A phenylalanine in a loop of the target, a plasmid stabilization protein from Acetobacteraceae, lay among the CDR1 and CDR2 side chains of the starting nanobody, beside a helix bearing charged and nonpolar residues. Every structure and outcome here was computed, and none was measured in a laboratory.

Target: MKLQWSAKALSDLHDLTREFESPRTAARIIQRLVAVPDVLAEFPRMGVALADFAPREVRRFIVDDYEIRYELTDAVLIVTDIFHTRQDRETFH

Starting nanobody: QLQLVESGGGLVQAGGSMRLSCAASRNVDLDIVGWHRQAPGKQRELVAKIAYDYAEYADSVKGRFTISRDNTKNTVYLQMNSLKVEDTAVYYCAARDSLTGRYYWGQGTQVTVSS

Predicted starting complex, target first:
């Protein structure tokens, strides 16, 4: 599938770099988060479907305590949001 | 730079089993790793691919082949059961770097299935 990043997801990545005191830690985490969407483009349904968005096919994949949220269309995977998971969010999902 | 080394190929009788190994020179837990094969006179085809805990297979091998990984050893395996003569090919390990999209290939290992 073709991979796209929404303006929101790019903004989310940018905001995450400001949350770390260490630039090295920020770079490591951002590198891992950027690597995941490339894998999702090859395995689009590897993430868990979020039924509340139906009929839109929205899915999530969790890596290193971050949720990567993305939407599937016919030929495009668009990363819509990236945010830190919380214990109460994991309980609801 | 990533190096991939296949092992485990050889001669096996039809109906038999064989396990291929692909040892990577670095951690590949974020990458897509797959097995491809090329029979004489044919184009190279994807056999199986794995990312994280998610695997996909070519229809011709579903139910007979299993791809798996051991991230502590940087190694990906292909377990081949119920082998057929038509499975005879050179088997290549390939990995797609998830950051660059670049593919890396091993040298290949010959699998020969005799009747």

Numbering runs sequentially along each chain, without an antibody scheme. Each candidate carried mutations in the best nanobody so far, called the baseline.

## Candidate 1: position 52

Leucine went in place of Tyr52, which touched target Val39, Met46 and Phe61. The mutation was predicted to be affinity-neutral and was not kept. Leucine met target Val36 and Phe61, suggesting that a smaller nonpolar side chain could serve this hydrophobic patch.

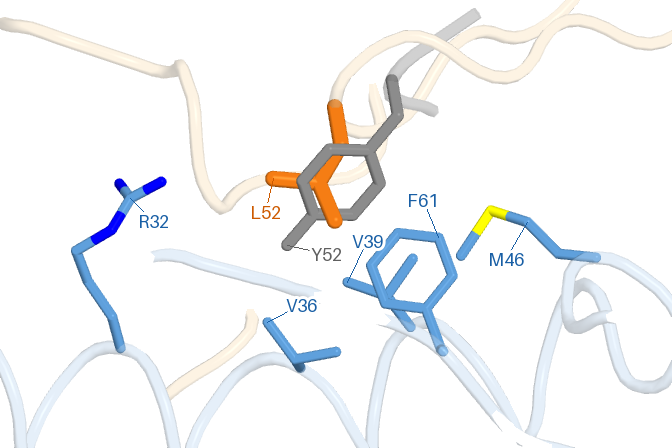
Leucine (orange) in place of Tyr52 (gray), with target residues including Val36, Val39, Met46 and Phe61 (blue). Each close-up shows one of several predicted models, with close polar atoms joined by dashes; a bond that most other predictions lack is treated as absent in the text.

## Candidate 2: positions 51 and 52

Valine went in place of Ala51, which touched target Phe43, and tryptophan in place of Tyr52, on the hydrophobic patch. Modelling placed the pair below the baseline. No reliable pose emerged, though the added bulk may have crowded the interface.

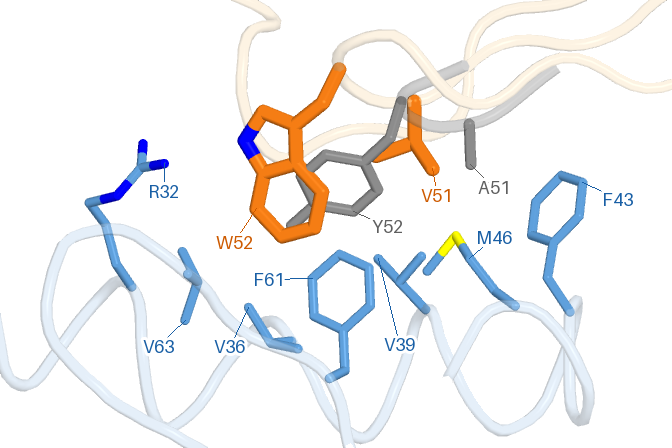
Valine in place of Ala51 and tryptophan in place of Tyr52, near target Phe43, Met46 and Phe61.

## Candidate 3: positions 55 and 56

Tryptophan went in place of both Ala55, which grazed target Phe43, and Glu56, which lay against it. In the prediction, this appeared to compromise binding severely. The binder's placement was uncertain; perhaps two large rings could not fit there.

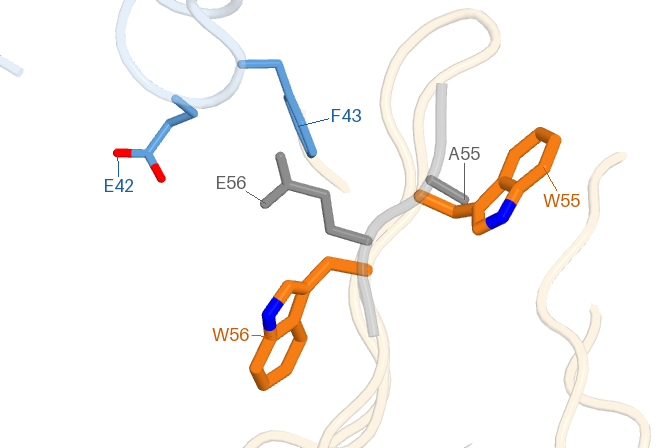
Tryptophans in place of Ala55 and Glu56, with target Glu42 and Phe43.

## Candidate 4: positions 30 and 52

Phenylalanine in place of Leu30, which touched target Arg32, accompanied leucine in place of Tyr52 on the hydrophobic patch. The binder was expected to grip about as tightly as the baseline, which stayed. Phe30 additionally reached target Val36 and Val63, and Leu52 kept tyrosine's partners. Elsewhere, binder Lys49 and Ser98 gained packing against target Glu42 and Asp38, respectively, while binder Ile32 lost target Phe43. Broader contact brought no evident advantage.

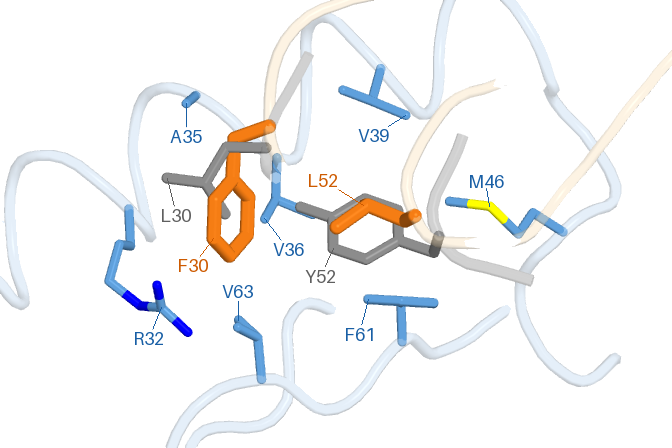
Phenylalanine in place of Leu30 and leucine in place of Tyr52, near target Arg32, Val36 and Phe61.

## Candidate 5: positions 50 and 51

Aspartate went in place of Ile50, which brushed target Phe43, and glycine in place of Ala51, which rested on it. The pair was predicted to reduce affinity sharply. No dependable pose resulted; new charge and backbone flexibility might have unsettled CDR2.

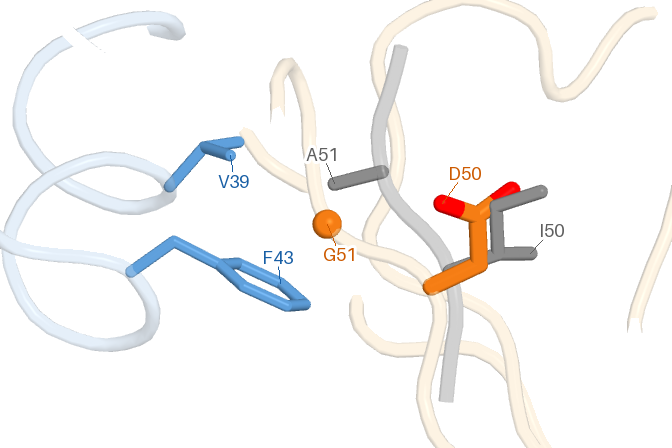
Aspartate in place of Ile50 and glycine in place of Ala51, overlaid on the earlier pose with target Val39 and Phe43.

## Candidate 6: positions 55 and 96

Phenylalanine went in place of Ala55, at the edge of target Phe43, and asparagine in place of Arg96, which formed salt bridges with target Asp38 and Glu42. Computation ranked this below the baseline. The geometry was unresolved, but losing a positive charge near those acids plausibly contributed.

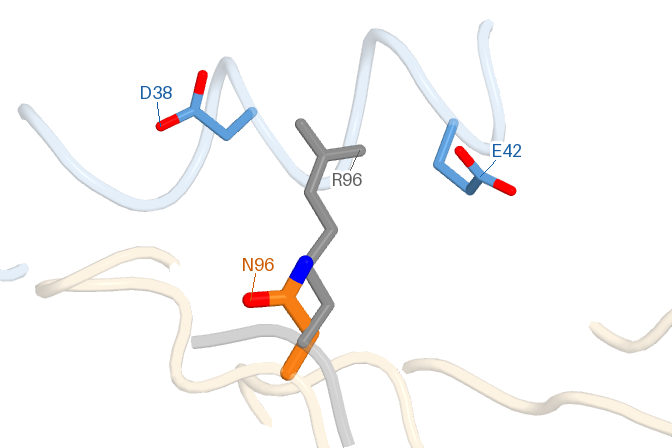
Asparagine in place of Arg96, with target Asp38 and Glu42.

## Candidate 7: positions 32 and 52

Threonine went in place of Ile32, which touched target Val39, Glu42 and Phe43, and phenylalanine in place of Tyr52, on the hydrophobic patch. Together they appeared to boost modelled binding, and this became the baseline. Thr32 gave up Val39 but hydrogen-bonded to Glu42. Phe52 kept tyrosine's contacts without its hydroxyl, a group that can be costly to bury.

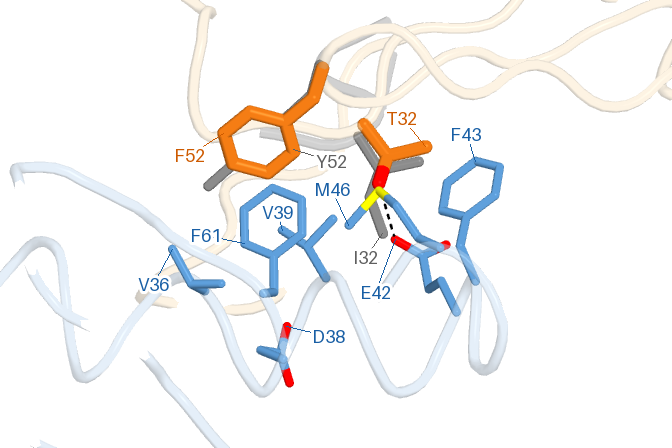
Threonine in place of Ile32 and phenylalanine in place of Tyr52, near target Glu42, Met46 and Phe61.

## Candidate 8: positions 32 and 97

Isoleucine returned in place of Thr32, the hydrogen-bond partner of target Glu42, with asparagine in place of Asp97, which had no stable target contact. The predicted grip roughly matched the baseline's, and neither was kept. Ile32 regained target Val39, perhaps offsetting the lost bond, and binder Leu30 reached target Ala35. Asn97 remained unengaged.

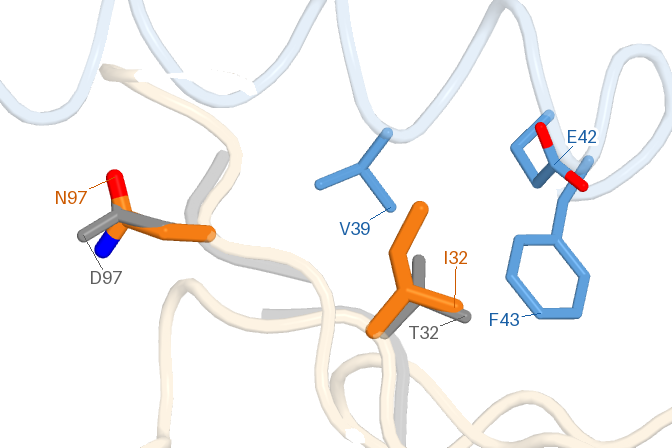
Isoleucine in place of Thr32 and asparagine in place of Asp97, with target Val39, Glu42 and Phe43.

## Candidate 9: positions 51 and 52

Tryptophan went in place of Ala51, against target Phe43, and tyrosine in place of Phe52, on the hydrophobic patch. The change was computed to be strongly affinity-reducing. No trustworthy pose emerged. Since the starting design accommodated tyrosine, crowding by tryptophan seemed the likelier cause.

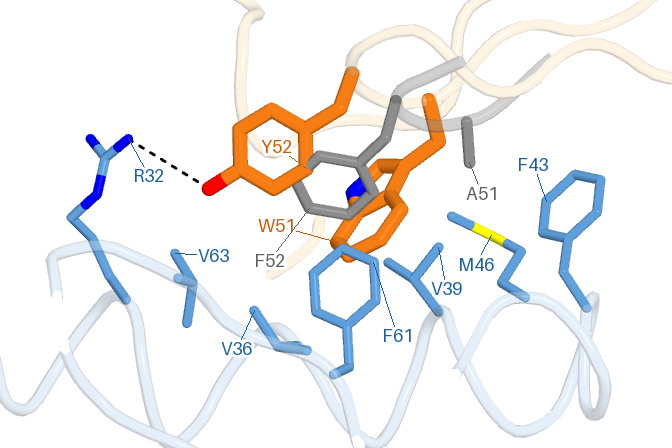
Tryptophan in place of Ala51 and tyrosine in place of Phe52, near target Phe43, Met46 and Phe61.

## Candidate 10: position 32

Isoleucine alone went in place of Thr32, which touched target Glu42 and Phe43. Modelling placed it level with the baseline, so threonine stayed. Isoleucine again traded the hydrogen bond for contact with target Val39. This tie pointed to Phe52 as the main source of candidate 7's gain.

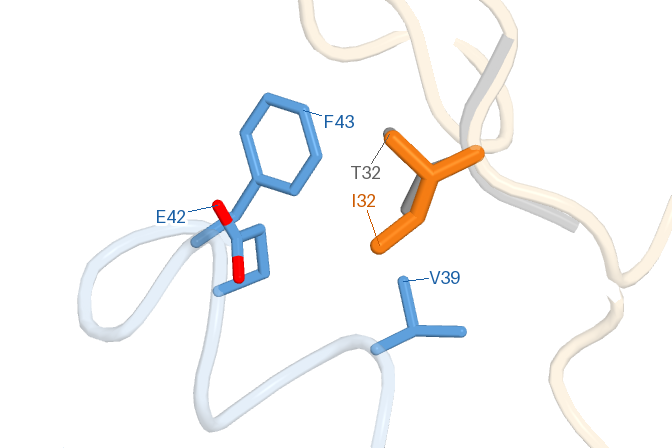
Isoleucine in place of Thr32, with target Val39, Glu42 and Phe43.

## Candidate 11: position 33

Leucine went in place of Val33, which made no consistent target contact. It appeared to improve predicted binding and joined the baseline. Leucine made none either, so contacts did not explain the gain; it may have altered packing within the nanobody.

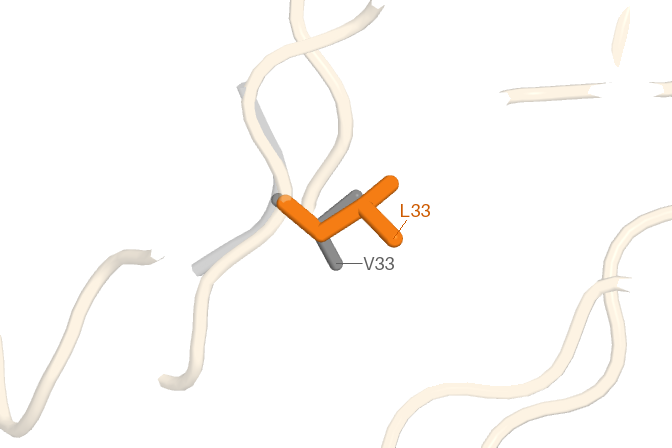
Leucine in place of Val33, with no target residue near enough to draw.

## Candidate 12: positions 50 and 56

Phenylalanine went in place of Ile50, which skimmed target Phe43, and valine in place of Glu56, which leaned on it. The binder was expected to grip far more loosely than the baseline. Its pose was uncertain, and either mutation could have distorted CDR2.

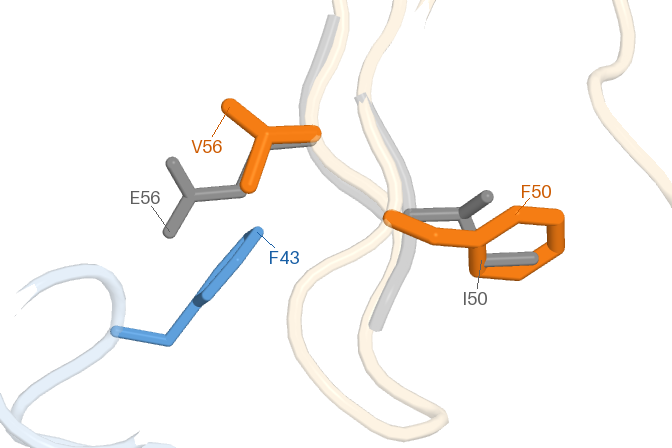
Phenylalanine in place of Ile50 and valine in place of Glu56, overlaid on the earlier pose with target Phe43.

## Candidate 13: position 56

Tryptophan alone went in place of Glu56, against target Phe43. The mutation was predicted to reduce affinity. Trp56 only grazed that ring, suggesting that glutamate's flexible chain fitted alongside it better than a rigid indole.

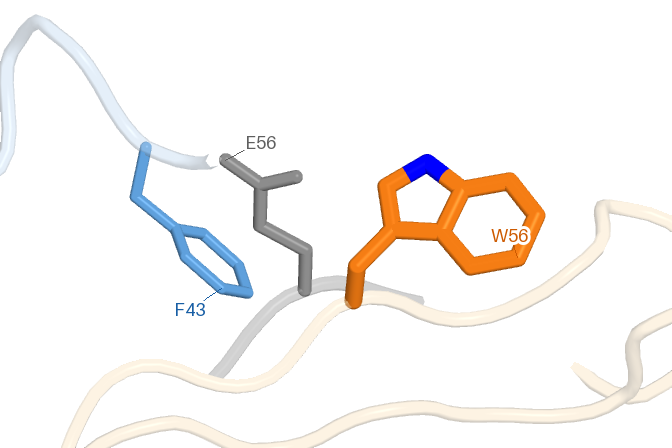
Tryptophan in place of Glu56, with target Phe43.

## Candidate 14: positions 52 and 56

Isoleucine went in place of both Phe52, on the hydrophobic patch, and Glu56, beside target Phe43. Computation put the pair far below the baseline. No clear pose emerged; branching near the backbone may have suited either position poorly.

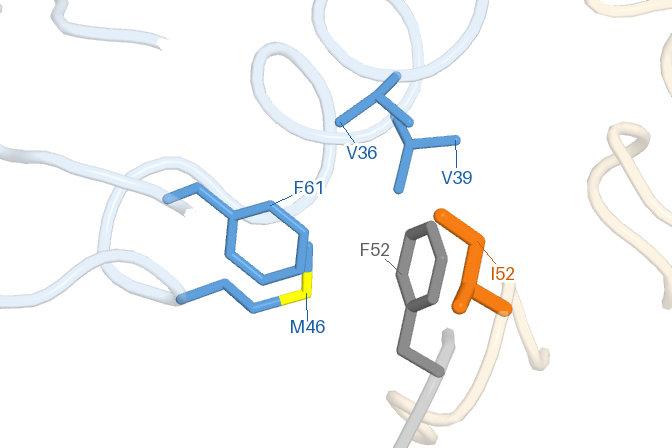
Isoleucine in place of Phe52, with target Val39, Met46 and Phe61.

## Candidate 15: positions 28 and 32

Isoleucine went in place of Val28, which lacked lasting target contact, and valine in place of Thr32, hydrogen-bonded to target Glu42. The pair appeared neutral for modelled binding and was dropped. Ile28 stayed unengaged, while Val32 touched target Val39, Glu42 and Phe43, again suggesting that the hydrogen bond was dispensable.

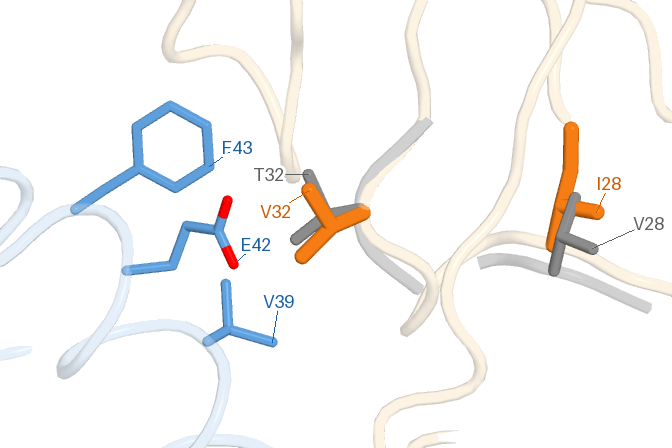
Isoleucine in place of Val28 and valine in place of Thr32, with target Val39, Glu42 and Phe43.

## Candidate 16: position 54

Arginine went in place of Tyr54, which lay against target Phe43 and Met46. The predicted grip was looser than the baseline's. Arginine kept both partners, while binder Arg96 gained a salt bridge to target Asp38 and binder Tyr103 a hydrogen bond to target Glu42. These contacts did not explain the loss, though a charge may suit nonpolar neighbours less than a ring does.

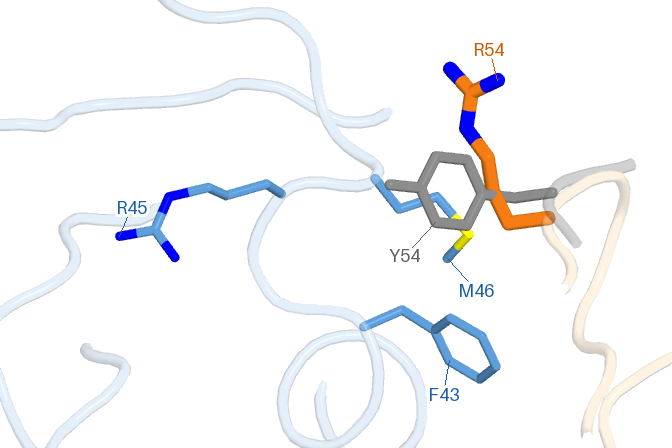
Arginine in place of Tyr54, with target Phe43, Arg45 and Met46.

## Candidate 17: positions 32 and 52

Valine went in place of Thr32, beside target Glu42 and Phe43, and glycine in place of Phe52, on the hydrophobic patch. The computed effect was a large loss of affinity, with no reliable pose. Valine had been tolerated in candidate 15, so leaving the patch uncovered was probably responsible.

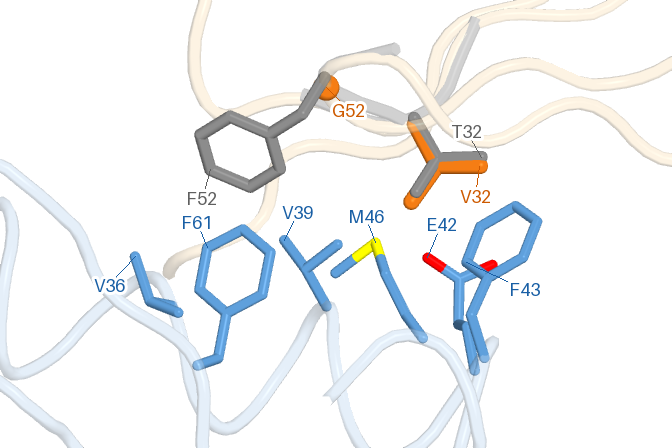
Valine in place of Thr32 and glycine in place of Phe52, overlaid on the earlier pose with target Glu42, Met46 and Phe61.

## Candidate 18: positions 30 and 32

Isoleucine went in place of both Leu30, which touched target Arg32, and Thr32, hydrogen-bonded to target Glu42. Modelling placed the pair above the baseline, and both were kept. Ile30 retained its partner, Ile32 regained target Val39, and binder Arg96 lost its salt bridge to Glu42. Ile32 had been neutral earlier, hinting at a better fit for Ile30, but that mutation was never tried alone.

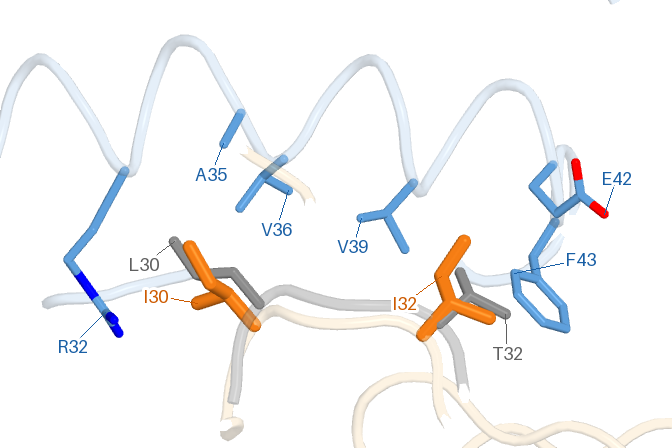
Isoleucines in place of Leu30 and Thr32, with target Arg32, Val39, Glu42 and Phe43.

## The resulting design

Candidate 18 was the overall best, with a confidently predicted interface, and ranked far above the start. It carried isoleucine in place of Leu30, leucine in place of Val33 and phenylalanine in place of Tyr52.

Final nanobody: QLQLVESGGGLVQAGGSMRLSCAASRNVDIDILGWHRQAPGKQRELVAKIAFDYAEYADSVKGRFTISRDNTKNTVYLQMNSLKVEDTAVYYCAARDSLTGRYYWGQGTQVTVSS

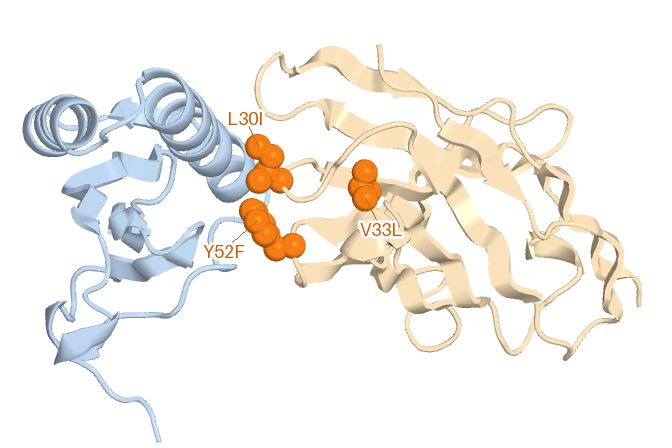
The final complex, with the target pale blue, the binder pale orange and side chains differing from the start as orange spheres.

The predictions favored surrounding target Phe43 with binder Ile32, Lys49, Ala51, Tyr54 and Glu56, and covering target Met46 and Phe61 with binder Phe52. Along the target helix, binder Ile30 met Arg32 and binder Leu99 met Gln31 and Ala35. Salt bridges joined binder Asp29 to target Arg32 and binder Lys49 to target Glu42, although Asp29, Lys49 and Leu99 were never varied.

The preferred binder had a nonpolar ring at 52, tyrosine at 54, a small residue at 51, flexible glutamate at 56 and aliphatic side chains at 30 and 33, while 32 accepted isoleucine, threonine or valine. The predictions argued against arginine at 54 and tryptophan at 56. From paired mutations only, they also discouraged enlarging Ala51 or Ala55, replacing Ile50 or Arg96, and putting glycine, isoleucine or tryptophan at 52.